Client: What is the target, and where does the binder sit on it?

Consultant: It is primosomal replication protein N from Pseudomonadota. The site combines a few strands with two loops.

Client: The target sequence is: MPDNRVVLSGQIVALDPLRFTPAGIPALNLTLGHRSKQVEAGMEREVECEVNVMAMGDLAQQTSRCKIGDGLNVQGFLAKKSRNSSHLVLHANRIELTDSYS

The starting minibinder is: SKEEKKRELLELFRENGIDPDDPDSVFDGWGSEKFEVFLEIVKRLFPELYEELFRAREKIVDELVEERGIKDLEELEREVAKRLFNMVMRYIQ

Consultant: Everything said here about structures and binding is computed, not measured. Each design is compared with the template, the best one so far.

Client: What does S32F do? The binder's Ser32 lies in a loop, without lasting target contact.

Consultant: The design is a much better predicted binder and becomes the template. Phe32 lies against the target's Thr21, Pro22 and Met54, and the neighboring binder backbone gains hydrogen bonds to target Arg19 and Lys81. The ring probably covers a largely nonpolar patch that serine leaves exposed.

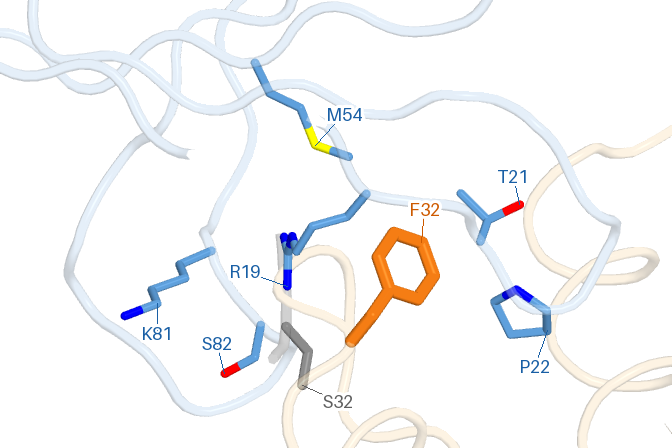
S32F near target Thr21, Pro22 and Met54, with the old side chain gray, the new one orange and target residues blue. Dashes in these pictures mark polar contacts in a single prediction; the text counts only contacts that most of the models share.

Client: And W30Y/F35Y? Loop residue Trp30 touches the target's Met54, Met56 and His91 and bonds to Lys81's backbone. Phe35, in helix 2, meets target Pro22.

Consultant: This ranks higher, so both replacements join the template. Tyr30 keeps Met56 and His91, and Tyr35 keeps Pro22. The binder's Asp28 and Gly31 gain backbone hydrogen bonds with target Arg83 and Lys81, respectively. The smaller ring at 30 may let the loops pair more closely, but neither replacement can be credited alone.

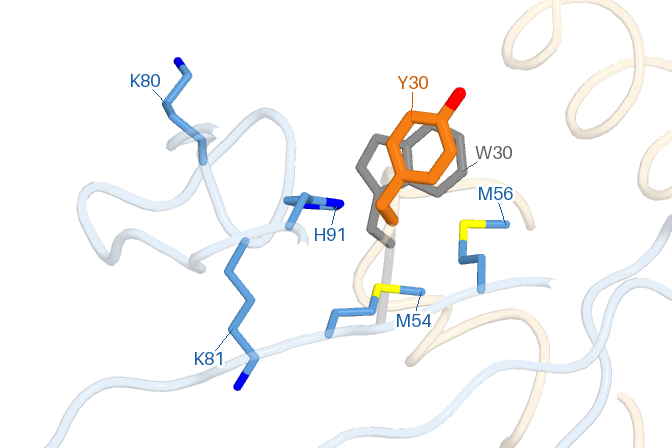
W30Y beside target Met54, Met56, Lys81 and His91.

Client: What about E74I? Glu74, in helix 4, only grazes the target's Arg83.

Consultant: It ranks lower. Ile74 finds no lasting partner, and the backbone bond from binder Asp28 to Arg83 disappears. A negative charge near that arginine may help even without close contact.

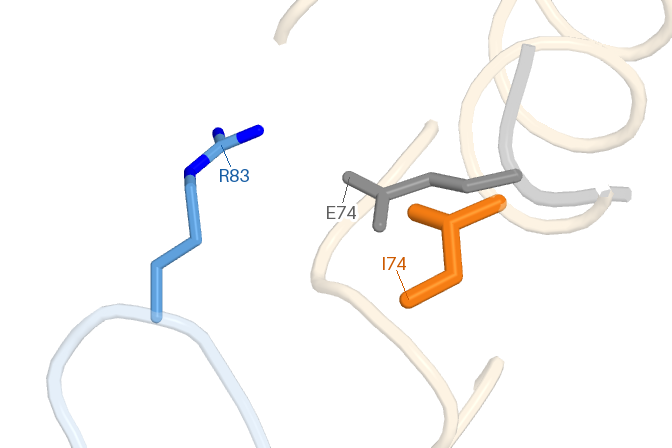
E74I near target Arg83.

Client: How does E77R fare? Glu77, also in helix 4, nestles against the target's Thr21 and Ala23, hydrogen bonding to Thr21 and the Ala23 backbone.

Consultant: The result is a far poorer predicted binder, with no reliable placement on the target. Arginine's side chain is longer and cannot accept hydrogen bonds, so it presumably cannot do the carboxylate's job.

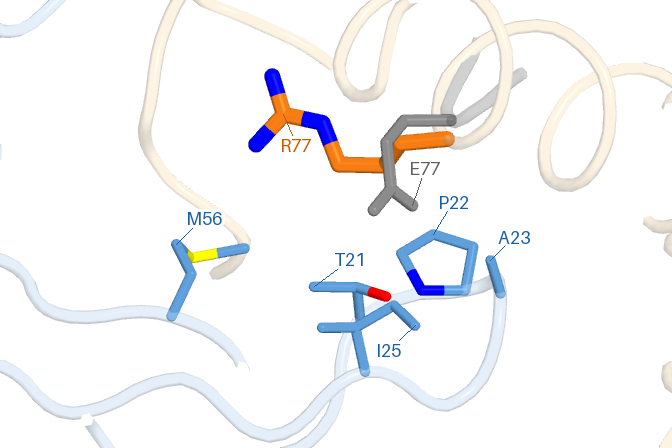
E77R beside target Thr21, Pro22 and Ala23.

Client: What happens with F32I? Phe32 now contacts the target's Arg19, Thr21, Pro22 and Met54.

Consultant: That design ranks much lower. Ile32 keeps Arg19 and Thr21 but misses the other two. Binder backbone bonds to target Arg19 and Arg83 go, and the binder's Glu33 switches its salt bridge from target Lys81 to Arg19. Being hydrophobic seems insufficient here without the flat ring.

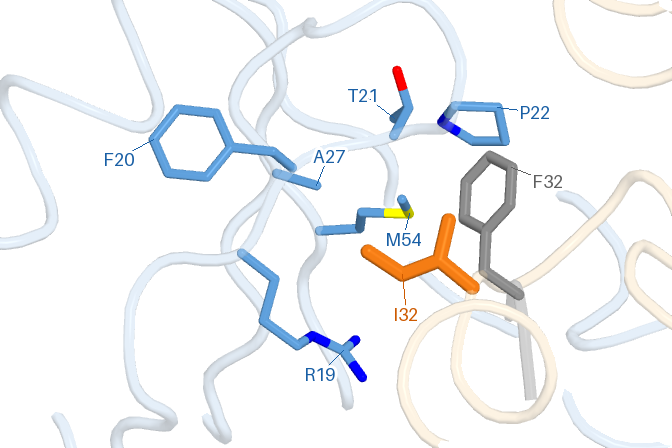
F32I among target Arg19, Thr21, Pro22 and Met54.

Client: Consider E36D/E77D/L84F. Glu36, in helix 2, brushes the target's Arg19 and Phe20. Glu77 bonds to target Thr21 and Ala23, while Leu84, in helix 4, has no regular contact.

Consultant: Together they give a better predicted binder, which becomes the template. Asp36 forms a salt bridge with Arg19, Asp77 keeps both hydrogen bonds and touches target Pro22, and Phe84 just reaches that proline. The shorter acids may fit more snugly, though the three contributions cannot be separated.

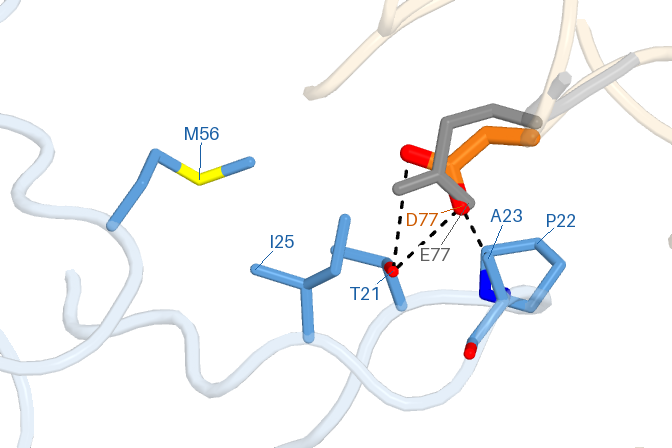
E77D beside target Thr21, Pro22 and Ala23.

Client: How about D28E/Y35L/R57M? Loop residue Asp28 pairs backbones with the target's Arg83, Tyr35 rests on target Pro22, and Arg57, in helix 3, lies against target Ala23 and Gly24.

Consultant: The combination ranks lower. All three new residues keep the same partners, so the contacts do not explain the drop.

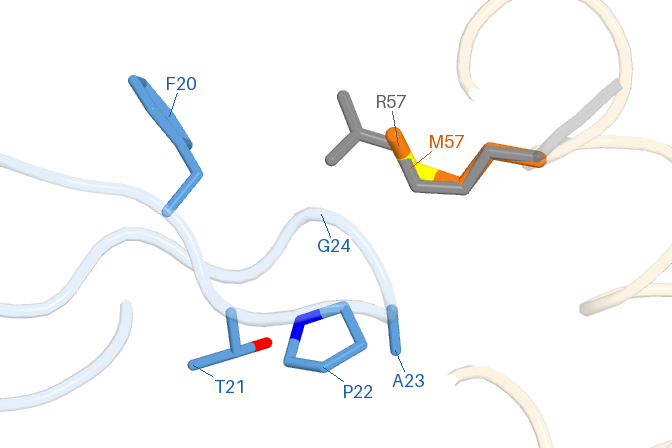
R57M near target Ala23 and Gly24.

Client: And D77R/F84I? Asp77 hydrogen bonds to the target's Thr21 and Ala23, and Phe84 skims target Pro22.

Consultant: This is a much poorer predicted binder, and its position on the target is uncertain. Arginine at 77 is the likely cause, since it has the same effect alone in the earlier template, though Ile84 may contribute.

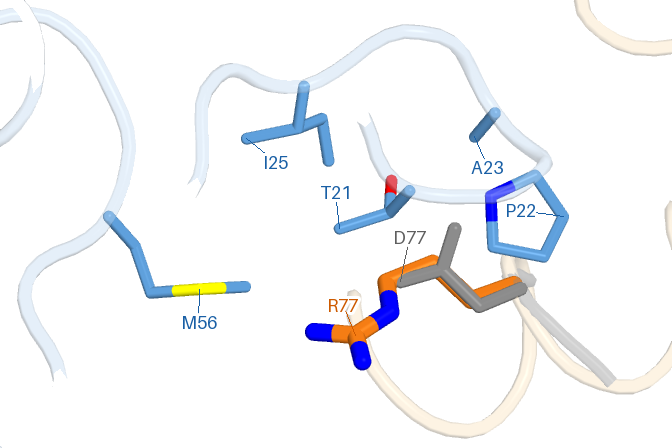
D77R near target Thr21 and Ala23, with the variant laid onto the earlier design's pose.

Client: What does F32D do? In this template, Phe32 leans on the target's Arg19 and Thr21.

Consultant: It ranks lower. Asp32 leaves those partners and only brushes target Lys81 and Ser82. The binder loses Tyr30's backbone bond to Lys81 and Glu33's hydrogen bond to Ser82, suggesting that the ring helps position its neighbors.

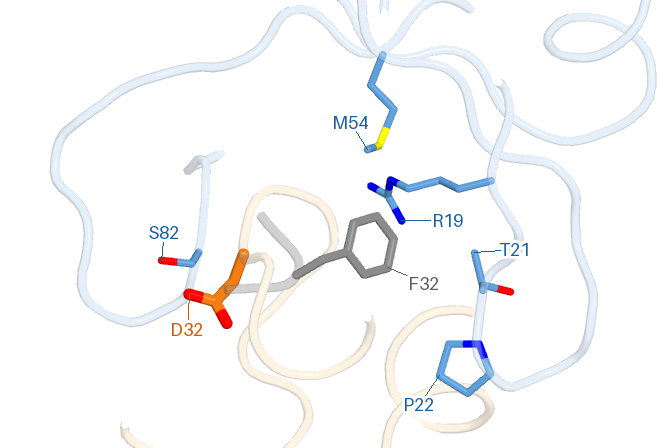
F32D near target Arg19, Thr21 and Ser82.

Client: What about D36Y, at the aspartate that forms a salt bridge with the target's Arg19?

Consultant: The design is a poorer predicted binder. Tyr36 still lies against Arg19 but cannot pair with its charge, which probably matters. The binder's Phe32 gains contacts, while its Tyr30 loses target Thr21 and the Lys81 backbone bond.

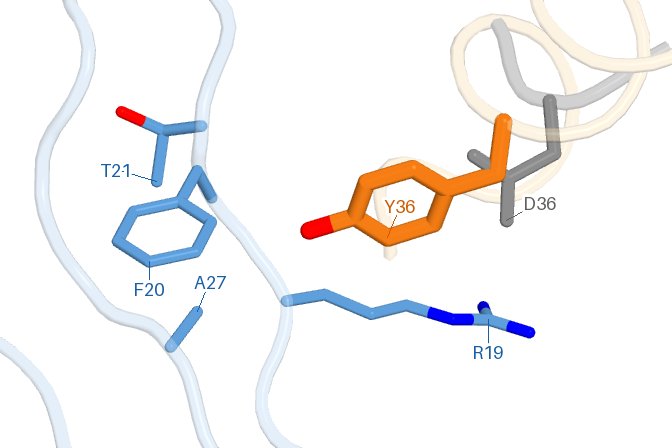
D36Y beside target Arg19, Phe20 and Thr21.

Client: Take F32Y/A81N/F84Y. Phe32 contacts the target's Arg19 and Thr21. In the binder's helix 4, Ala81 sits against target Pro22 and Phe84 grazes it.

Consultant: These rank far below the template. Tyr32 shifts to target Thr21, Pro22, Met54 and Met56, while binder Tyr30 loses Thr21, Met56 and its Lys81 bond. Asn81 hardly reaches Pro22, and Tyr84 loses touch. Added polar groups may suit this surface badly, but no single replacement can be blamed.

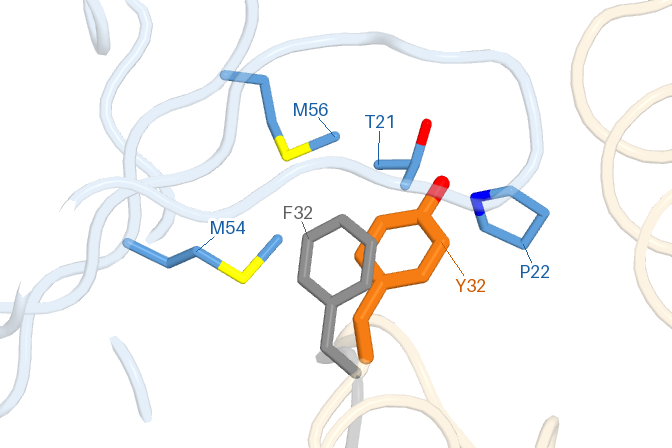
F32Y near target Thr21, Pro22, Met54 and Met56, with the old binder laid onto the new pose.

Client: And F32S, which puts the original serine in place of the ring lying on the target's Arg19 and Thr21?

Consultant: It makes a far poorer predicted binder. Ser32 bonds to target Lys81's backbone, but binder Tyr30 loses its own bond there, and binder Glu33 lets go of target Ser82. Losing the ring's packing is the likely cost. The contacts do not explain why serine ranks further down than aspartate.

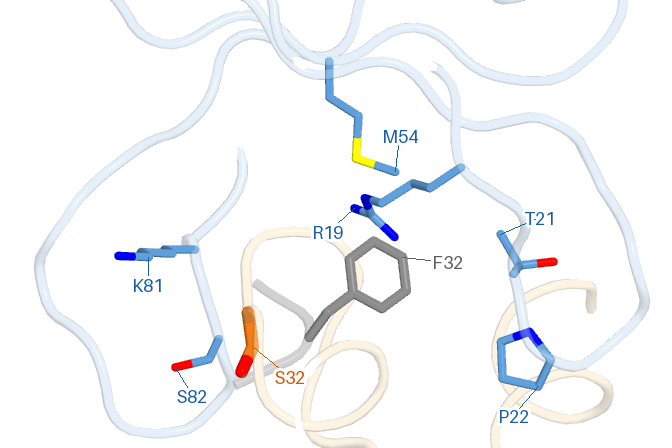
F32S among target Arg19, Thr21, Lys81 and Ser82.

Client: How does E33L fare? Glu33, in helix 2, has a salt bridge to the target's Lys81 and a hydrogen bond to its Ser82.

Consultant: Leucine ranks lower. It makes only glancing contact with both, and binder Tyr30's backbone bond to Lys81 goes too. This polar loop appears to favor a side chain that can pair with its charge and hydroxyl.

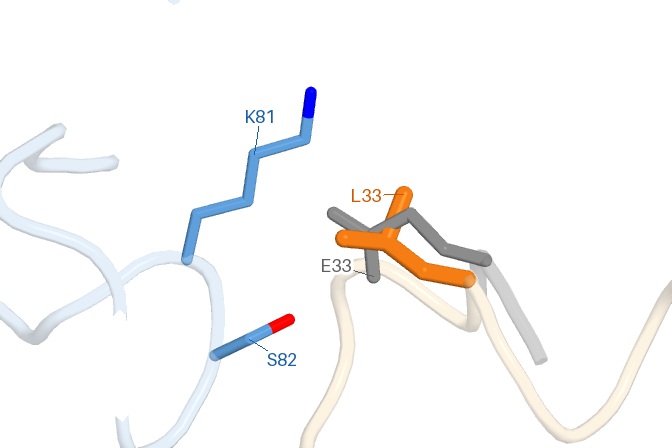
E33L beside target Lys81 and Ser82.

Client: What about F32D/E58R? Phe32 rests on the target's Arg19 and Thr21, while Glu58, in helix 3, has no stable contact.

Consultant: The pair gives a poorer predicted binder. Arg58 finds no partner either, and the same bonds to target Lys81 and Ser82 vanish as with F32D alone. The missing ring probably accounts for the drop.

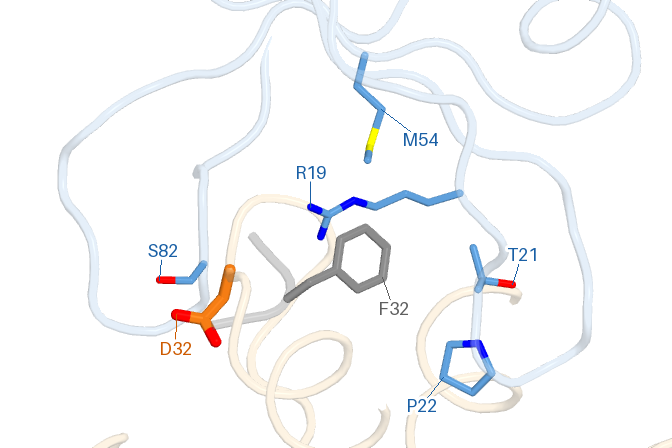
F32D near target Arg19, Thr21 and Ser82.

Client: Consider Y30I/Y35F/L73Q. Tyr30 touches the target's Thr21, Met56 and His91 and pairs with Lys81's backbone. Tyr35 meets target Pro22, and Leu73, in helix 4, meets target Ile25.

Consultant: This ranks much lower. Ile30 keeps only His91, Phe35 stays on Pro22, and Gln73 just brushes Ile25 and Met56. Backbone bonds from binder Asp28 and Gly31 to target Arg83 and Lys81 also go. Reduced nonpolar packing may unsettle the binder's loop, though the replacements' effects are entangled.

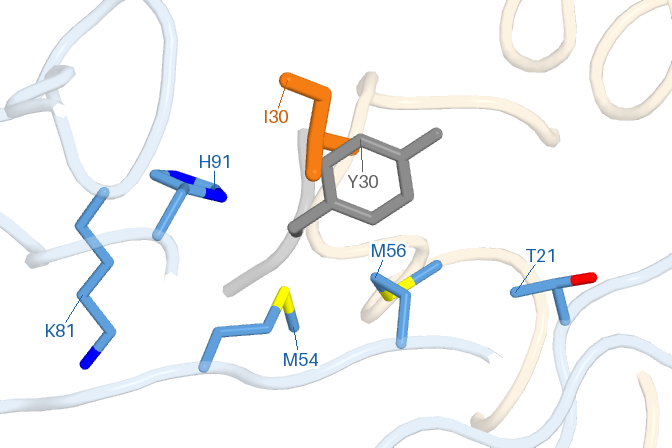
Y30I among target Thr21, Met56, Lys81 and His91.

Client: And D28E/E33D/R57I? Asp28 pairs backbones with the target's Arg83, Glu33 engages target Lys81 and Ser82, and Arg57 lies along target Ala23 and Gly24.

Consultant: That is a much poorer predicted binder. Glu28 merely skims Ser82, Asp33 only grazes target Arg19, and Ile57 keeps Ala23 alone. Aspartate may be too short for Glu33's partners, but the other replacements could matter as much.

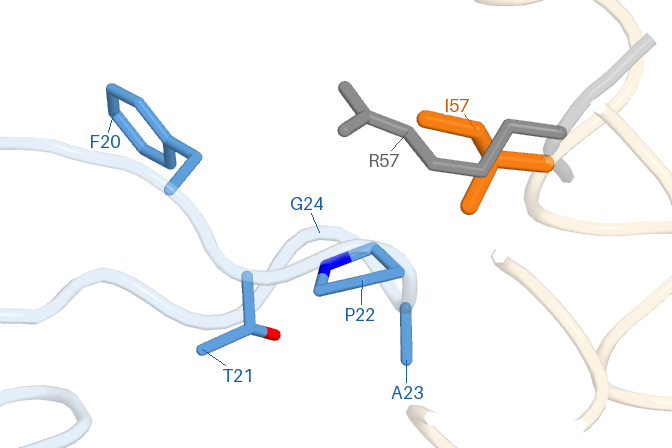
R57I near target Ala23 and Gly24.

Client: Which design comes out best overall?

Consultant: The one carrying W30Y/S32F/F35Y/E36D/E77D/L84F. It ranks far higher than the start, with a confidently predicted interface.

Its sequence is: SKEEKKRELLELFRENGIDPDDPDSVFDGYGFEKYDVFLEIVKRLFPELYEELFRAREKIVDELVEERGIKDLEELDREVAKRFFNMVMRYIQ

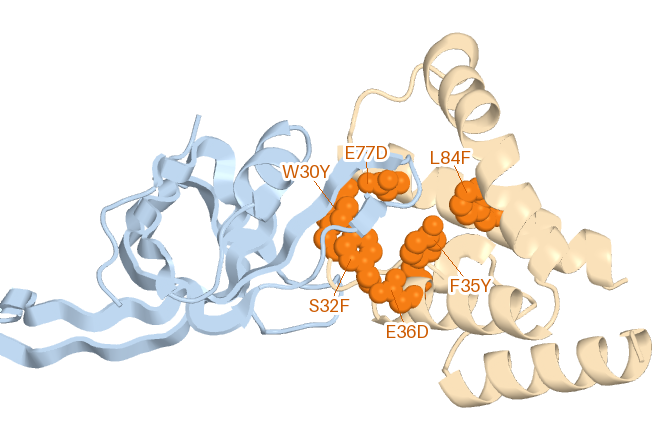
The final complex, with the target pale blue, the binder pale orange and side chains that differ from the start as orange spheres.

Client: So what does this target want from a binder?

Consultant: The predictions favor phenylalanine at binder position 32, against target Arg19 and Thr21, and an acid at 77, hydrogen bonding to target Thr21 and Ala23. These have the clearest support from single replacements. They also favor Glu33 facing target Lys81 and Ser82, Asp36 facing target Arg19, and Glu74 near target Arg83.

With less direct evidence, they favor an aromatic ring at binder position 30, over target Met56 and His91, in a loop whose backbone pairs with target Lys81 and Arg83. The binder's Phe27, Tyr35, Val61, Leu73, Leu76, Val80 and Ala81 supply largely nonpolar cover around target Pro22, Ala23 and Ile25.

The things to avoid, by these predictions, are arginine at binder position 77, small or branched side chains at 32, and uncharged replacements for the acids at 33, 36 and 74.